Designing a minibinder for a bacterial OB-fold domain

The surface covered by the binder consisted of several β-strands and adjoining loops of an OB-fold domain-containing protein from a Gammaproteobacteria bacterium. It combined nonpolar side chains with acidic and other polar ones.

Target sequence: MNLKPSLITFILAACFSGNVLAQYTGPTTGQMHHLKEILEDSKDEQQVRIKGYLIEKTGDETYLFESDNHVISVEIEQEDFPRQEFNETHLIEITGEVDRDKGEQPEIEVDSITIVK

Starting minibinder, 80 residues: GYEVSFRYKGKDYTARVESLEPLPRGRARARKELEIDGQSYFLLLYRRDDDLENAVPVLLLNKNGKLTPEPVEFLSIKAQ

A model of the two together, with the target as the first chain:
């Protein structure tokens, strides 16, 4: 036995993440920008780009994100935070995908954070 | 305090929040534990500035410490 479980896991992650971003060269007008519509009409894996605020940390990697008086749970891995510190008073823009599991409220898996103000 | 009224799963509720806990940079928050139909919730009321009309109410379902927001219609928030 050896330490290759980490290497094998990394290879598998790279295999299933690498092709998805390159396969769509056609219209991609489906990115949603308003949290009310994301909550009401989005499907699993819906791409989003929205401005708002992180108002509460709710778990190890989960937070409440508020935009225009609507709130959604978001998952943000530590390495995806910018080095610059910010808090709930700073307007941020997040990108990511909706995670809509059956029987649960939707979440956003955040891919990027930009501090706007 | 404050009186918060909301509609959840077709029923109207009123909850009293005694005060907002001050936070840095002029913000404030309250968290009020509620029980609705035998389930535990928190009502979060978050204010980013001094204007109560800009407060953000959130109803959180608490299942064994996992907090998830629930869809509600917030009806009013009044200082009392």
């Amino acid at each position: 036995m050896n330490l290759k479980p980490s290497l094998i896991t990394f290879i598998l992650a790279a295999c299933f993440s690498g092709n998805v971003l390159a396969q769509y060269t056609g219209p991609t007008t489906g990115q949603m920008h308003h949290l009310k519509e994301i909550l009401e009409d989005s499907k699993d894996e819906q791409q989003v780009r929205i401005k708002g605020y992180l108002i509460e940390k709710t778990g190890d990697e989960t937070y409440l994100f508020e935009s225009d008086n609507h709130v959604i749970s978001v998952e943000i891995e530590q390495e995806d935070f910018p080095r610059q510190e910010f808090n709930e008073t700073h307007l941020i823009e997040i990108t990511g995908e909706v995670d809509r599991d059956k029987g649960e409220q939707p979440e956003i898996e955040v891919d990027s954070i930009t501090i706007v103000k | 305090g404050y009186e918060v009224s909301f509609r959840y799963k077709g029923k109207d509720y009123t909850a009293r929040v005694e005060s907002l806990e001050p936070l840095p940079r002029g913000r404030a928050r309250a968290r009020k534990e509620l029980e609705i139909d035998g389930q535990s919730y928190f009502l979060l009321l978050y204010r980013r500035d001094d204007d109560l009309e800009n407060a953000v109410p959130v109803l959180l379902l608490n299942k064994n410490g996992k907090l998830t927001p629930e869809p509600v219609e917030f009806l009013s928030i009044k200082a009392q």

All structures were models, and computation rather than experiment decided whether a mutation strengthened binding, weakened it or left it unchanged.

At the outset, binder Arg29 and Arg31 formed salt bridges with target Glu56, Arg27 with Glu88, and Arg48 with Glu66. Binder Tyr46, Val58 and Leu60 rested against target Ile55, Val71 and Leu64, respectively. Each design was made from, and compared with, the best design so far. All mutations were in the binder.

Design 1. Asparagine in place of Pro71 was predicted to be neutral. The proline, in a loop, had rested against target Gln105, which the asparagine only grazed. Meanwhile, binder Arg25 gained a salt bridge with target Glu88. The starting design was retained.

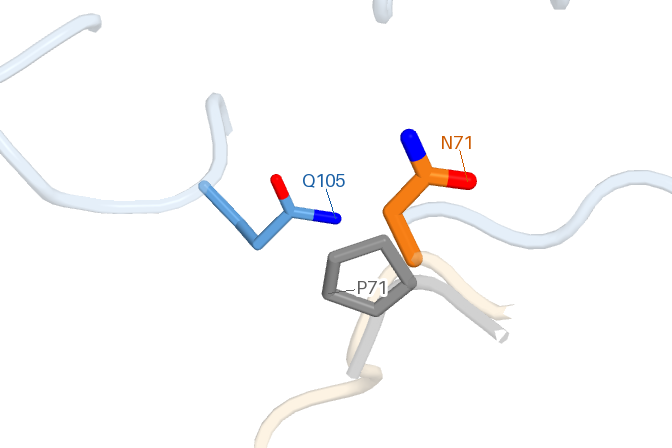
Asparagine in place of Pro71 near target Gln105, with the old side chain gray, the new one orange and target residues blue. Each close-up shows one of several predicted models, with close polar atoms joined by dashes; some don't hold up in repeat predictions, and the text doesn't count them.

Design 2. Methionine in place of Leu60 left predicted affinity essentially unchanged and was not kept. Both side chains lay against target Leu64, suggesting that this strand position could accept either flexible or branched nonpolar groups of similar size.

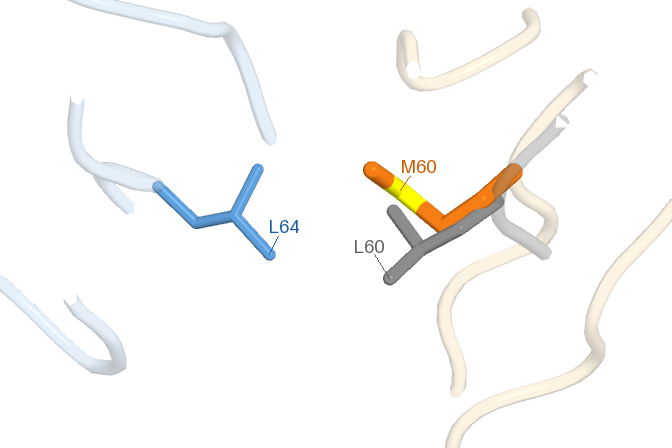
Methionine in place of Leu60, beside target Leu64.

Design 3. Isoleucine in place of Val17, alanine in place of Tyr41 and valine in place of Ala55 were together predicted to be neutral. The first two positions, both in strands, had no persistent target contact before or after, and loop position 55 lost only a marginal one with target Asn69. None was carried forward.

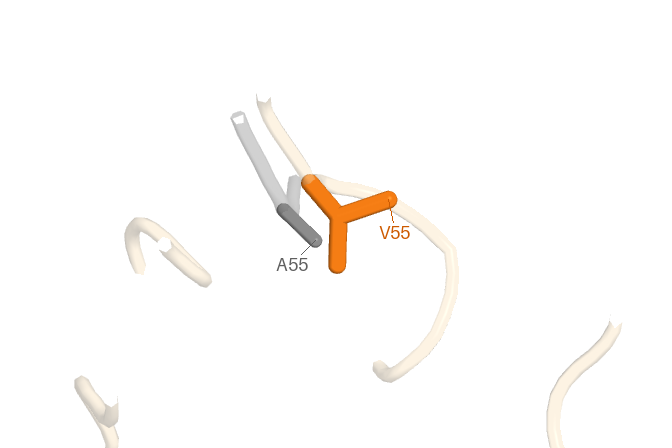
Valine in place of Ala55, with no target residue near enough to draw.

Design 4. With tryptophan in place of Arg27, predicted affinity stayed about the same. The arginine had reached from its strand to target Glu88 and Thr89, pairing with the glutamate, whereas the indole found no lasting partner. That salt bridge appeared dispensable, although arginine was retained.

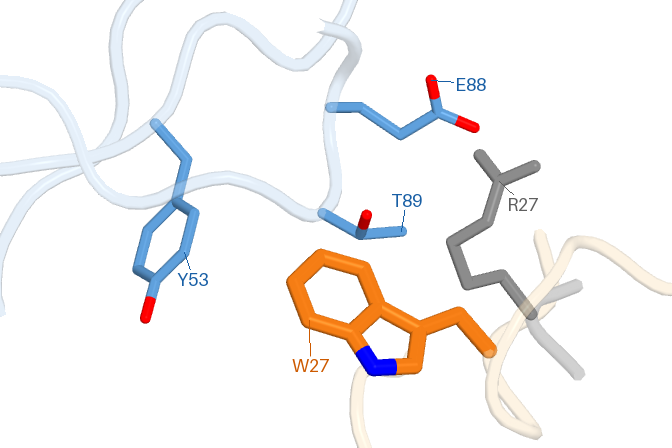
Tryptophan in place of Arg27, with target Tyr53, Glu88 and Thr89.

Design 5. Proline in place of Leu20, methionine in place of Tyr46 and lysine in place of Arg48 had a neutral predicted effect and were set aside. Loop position 20 remained out of contact. The tyrosine had lain against target Ile55 and Glu88, while methionine only brushed Ile55 and Glu56. Lysine lost the arginine's contact with target Tyr53 but, being positive too, preserved the salt bridge with Glu66.

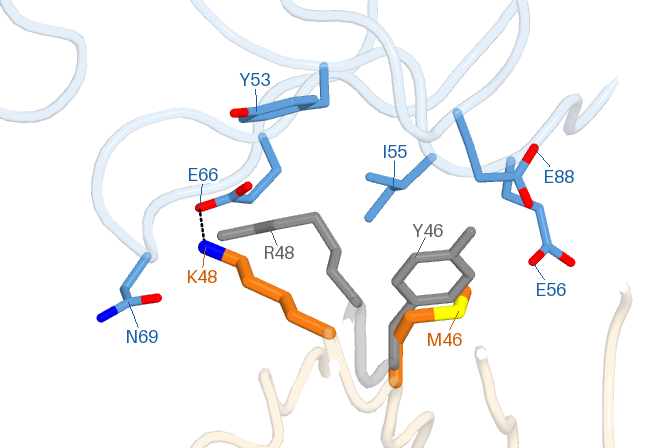
Methionine in place of Tyr46 and lysine in place of Arg48, with target Tyr53, Ile55, Glu56, Glu66 and Glu88.

Design 6. Lysine in place of Arg25 was predicted to be neutral. The loop arginine had hydrogen-bonded to target Thr89, and lysine held no stable contact, so the bond seemed to contribute little in this arrangement. The mutation was dropped.

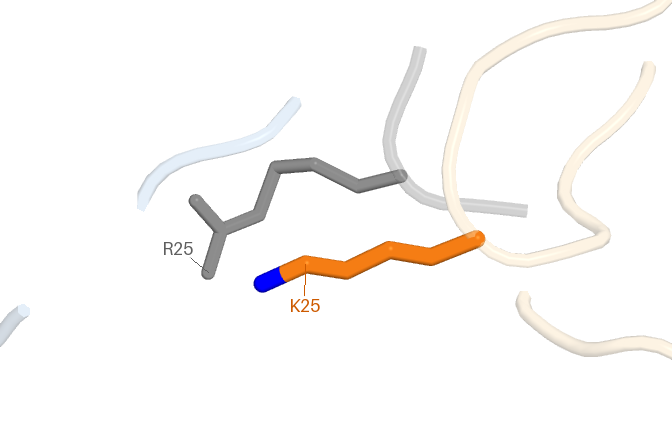
Lysine in place of Arg25, with the old binder overlaid on the new pose and no target residue in range.

Design 7. Lysine in place of Arg27, valine in place of Tyr46 and tyrosine in place of Arg48 decreased predicted affinity and were discarded. The original residues had engaged target Tyr53, Ile55, Glu66, Glu88 and Thr89, but the new complex could not be modelled reliably. Removing the positive charge facing Glu66 was one possible cause, though no mutation could be singled out.

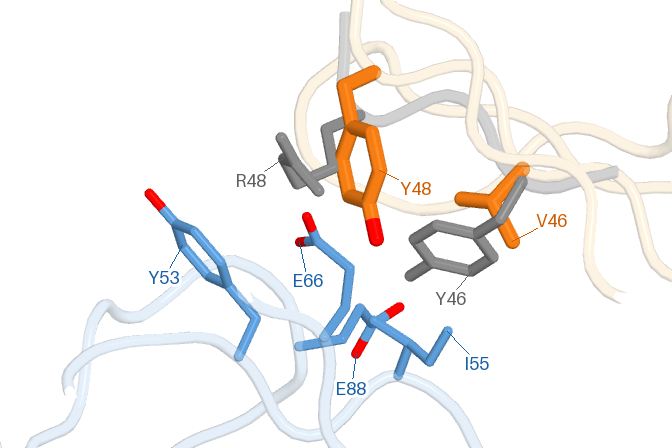
Tyrosine in place of Arg48 and valine in place of Tyr46, overlaid on the earlier pose with target Tyr53, Ile55, Glu66 and Glu88.

Design 8. Asparagine in place of Arg25 made no appreciable difference to predicted affinity. The short amide scarcely reached target Thr89, again suggesting that the arginine's hydrogen bond was expendable here. The starting sequence remained the best design so far.

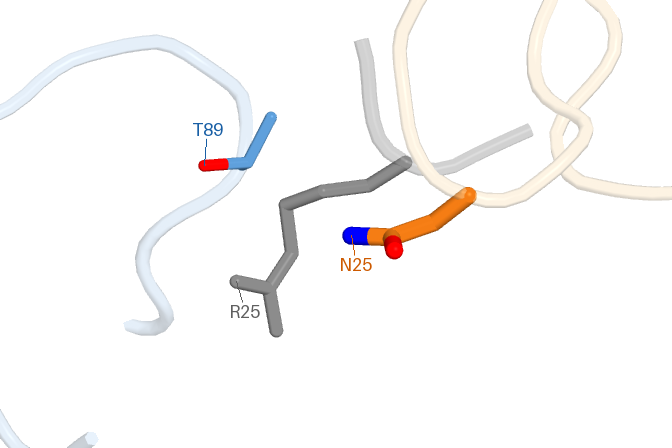
Asparagine in place of Arg25 near target Thr89, with the old binder overlaid on the new pose.

Design 9. Alanine in place of Arg48, threonine in place of Asn54 and tyrosine in place of Leu60 were jointly predicted to be deleterious and were not kept. The binder's position became too uncertain to assign contacts. Asn54 had made no regular contact, so losing the salt bridge to target Glu66 or crowding target Leu64 with an aromatic ring seemed likelier causes, though neither was tested alone.

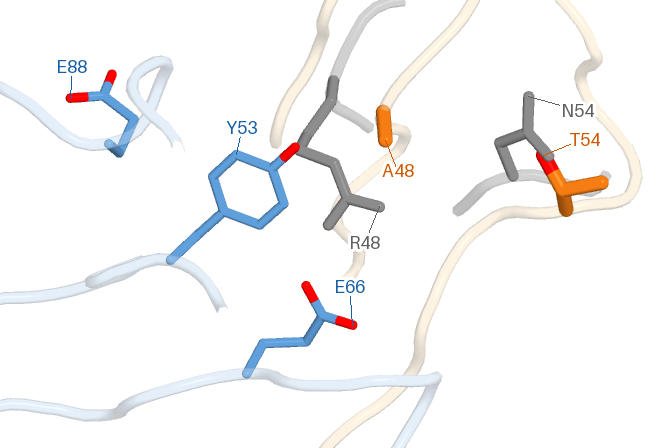
Alanine in place of Arg48 and threonine in place of Asn54, with target Tyr53, Glu66 and Glu88.

Design 10. Lysine in place of Arg31, isoleucine in place of Tyr46 and alanine in place of Arg47 greatly increased predicted affinity, giving a new best design so far. All three lay in strands. Lysine maintained the salt bridge with target Glu56, isoleucine kept contact with Ile55 while exchanging Glu88 for Glu66, and position 47 remained out of contact. The binder shifted, bringing its Pro24 against target Thr89 and its Arg25 to target Tyr53 and Lys117. A compact aliphatic group at 46 may have allowed a better fit over Ile55, but the gain could be credited only to the combination.

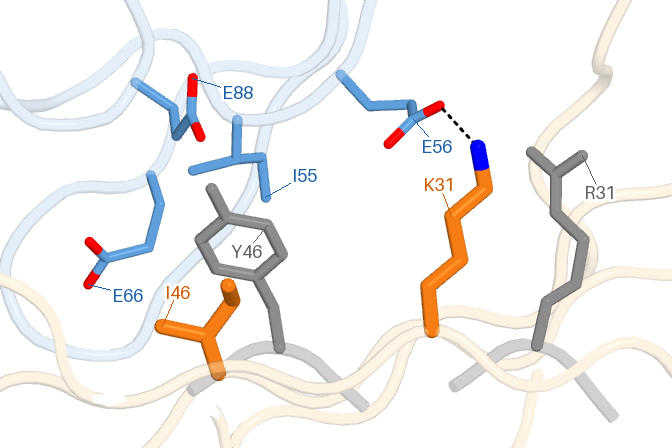
Isoleucine in place of Tyr46 and lysine in place of Arg31, with target Ile55, Glu56, Glu66 and Glu88.

Design 11. Lysine in place of Gly65 was predicted to be beneficial and was carried forward. The loop glycine had been in slight contact with target Thr58, and lysine had no consistent partner, so contacts did not explain the gain. Added positive charge may have complemented the acidic target from a distance.

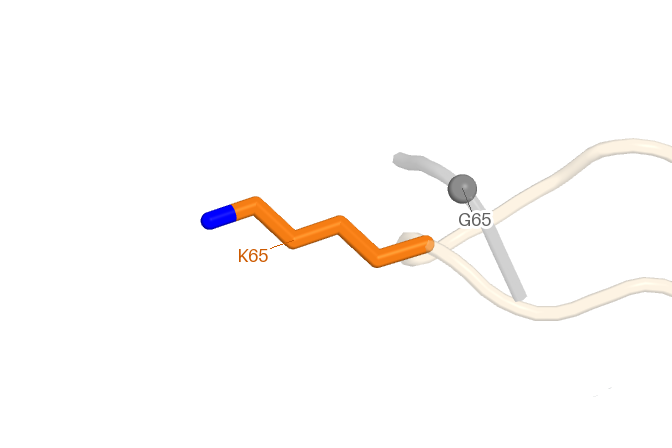
Lysine in place of Gly65, with no target residue close enough to show.

Design 12. With glycine in place of Arg25, predicted affinity decreased, and arginine was retained. In the shifted complex it had hydrogen-bonded to target Tyr53 and the Thr89 backbone. Glycine lost both bonds, and binder Arg27 lost its bond to the target Glu88 backbone. Since lysine and asparagine had been tolerated earlier, the cost may have reflected the new arrangement or glycine's flexibility.

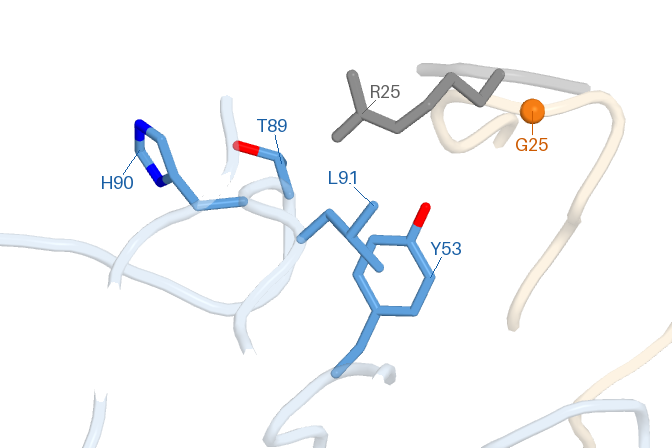
Glycine in place of Arg25, with target Tyr53, Thr89, His90 and Leu91.

Design 13. Lysine in place of Arg27 was predicted to be strongly deleterious and was rejected. The arginine had by then lain against target Tyr53, paired with Glu66 and hydrogen-bonded to the Glu88 backbone. Lysine kept only the Tyr53 contact, and binder Leu44 lost touch with target Ile55. A single ammonium group apparently could not reproduce the guanidinium's multiple bonds despite having the same charge.

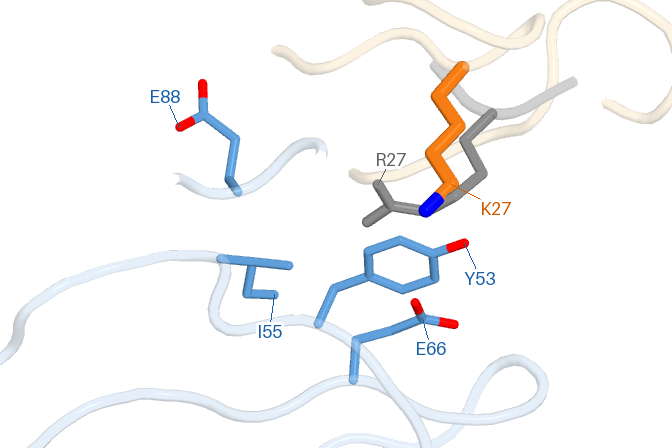
Lysine in place of Arg27, with target Tyr53, Ile55, Glu66 and Glu88.

Design 14. Valine in place of Arg27 increased predicted affinity and became part of the best design so far. It gave up the arginine's contacts and settled against target Thr89, as did binder Leu23 and Arg25, with Leu23 also reaching target Glu88. Position 27 therefore needed no charge. A small β-branched residue, well suited to a strand, may have let the target loop nestle in where lysine and the earlier tryptophan had not.

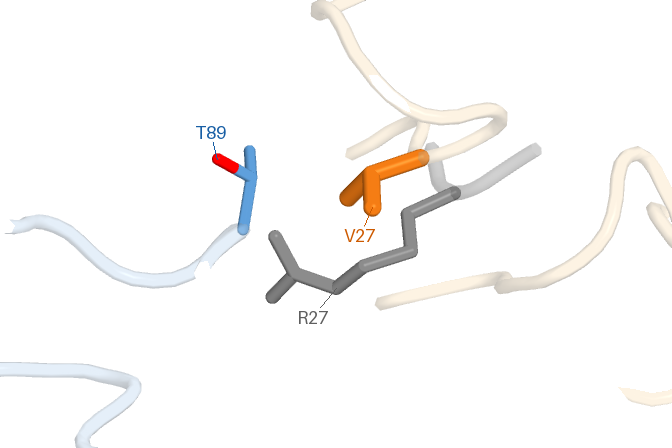
Valine in place of Arg27 beside target Thr89, with the old binder overlaid on the new pose.

Design 15. Serine in place of Pro57 sharply decreased predicted affinity and was discarded. The proline had made no sustained target contact. Serine hydrogen-bonded to the backbone of target Asn69, but the binder docked differently, suggesting that the rigid proline had helped shape its binding strand.

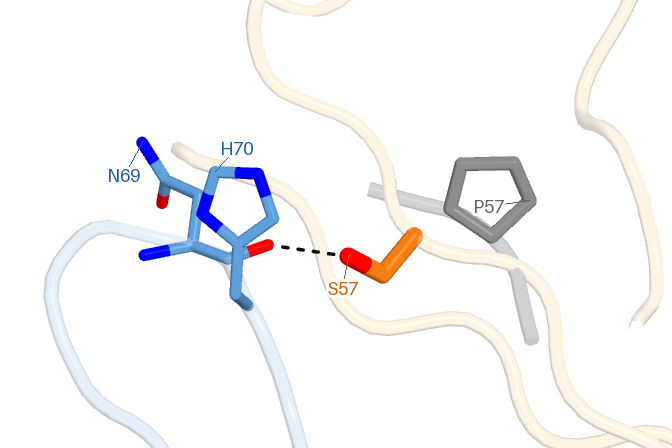
Serine in place of Pro57 near target Asn69 and His70, with the old binder overlaid on the new pose.

Design 16. Alanine in place of Leu59 was predicted to be highly deleterious, so leucine stayed. Unlike the leucine, alanine touched target Val71, but packing of binder Arg29, Lys31 and Leu44 against target Glu88, Glu56 and Ile55, respectively, was lost. The larger side chain had probably supported the binder's sheet from within.

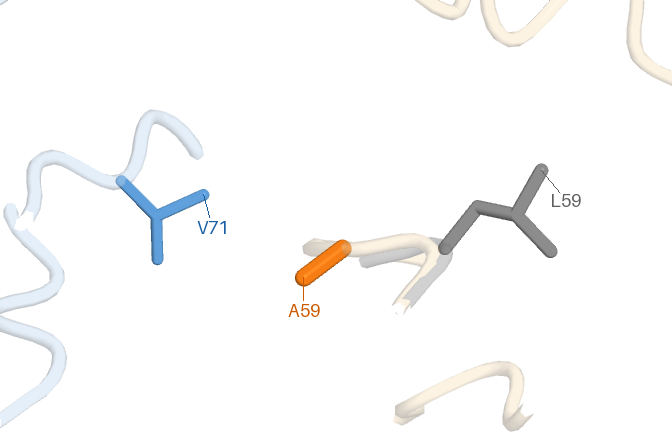
Alanine in place of Leu59 near target Val71, with the old binder overlaid on the new pose.

Design 17. Glutamate in place of Ser19 was predicted to be neutral and was not adopted. Neither residue engaged the target from this loop. Elsewhere, binder Val58 replaced Leu60 against target Leu64, with no evident net effect.

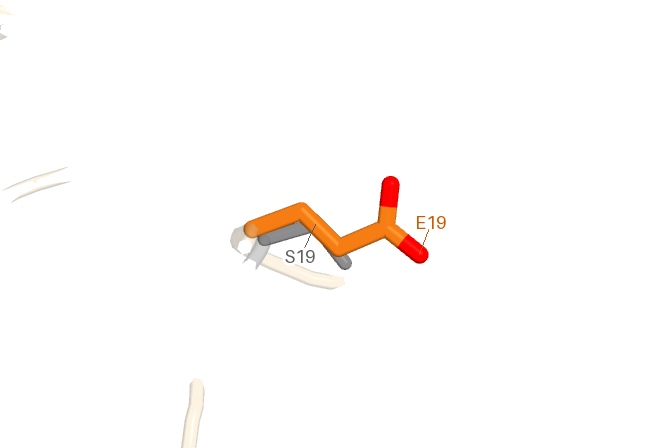
Glutamate in place of Ser19, with no target residue in range.

Design 14 was the best overall, with a confidently modelled interface and much higher predicted affinity than the start. It carried the mutations to Val27, Lys31, Ile46, Ala47 and Lys65.

Final sequence: GYEVSFRYKGKDYTARVESLEPLPRGVARAKKELEIDGQSYFLLLIARDDDLENAVPVLLLNKNKKLTPEPVEFLSIKAQ

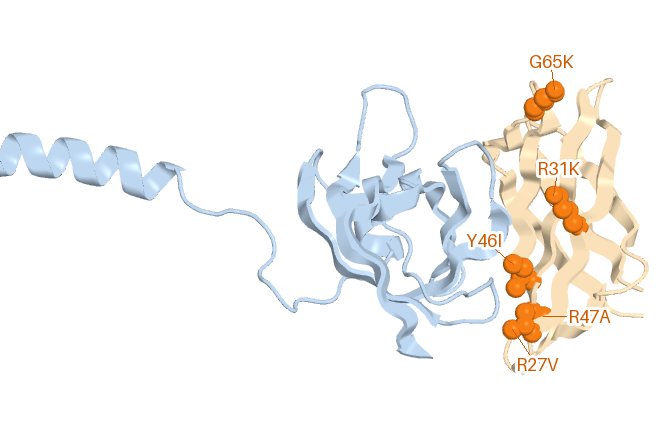
The final complex, with the target pale blue, the binder pale orange and side chains that differ from the start as orange spheres.

For this target, the predictions favored aliphatic contacts bordered by positive charges. Binder Leu44 and Ile46 covered target Ile55, Leu60 and Pro69 covered Leu64, and Leu67 joined target Thr58 through a backbone hydrogen bond. Basic side chains at binder positions 29, 31 and 48 paired with target Glu56, Glu66 and Glu88. The target loop around Thr89 was best met by a small branched residue at 27, flanked by Leu23 and Arg25.

Away from direct contact, the predictions favored lysine at binder position 65 and retention of Pro57 and Leu59. They disfavored glycine at 25, lysine at 27, combinations that removed the charge at 48, and mutations that gained a local contact while disturbing the wider interface.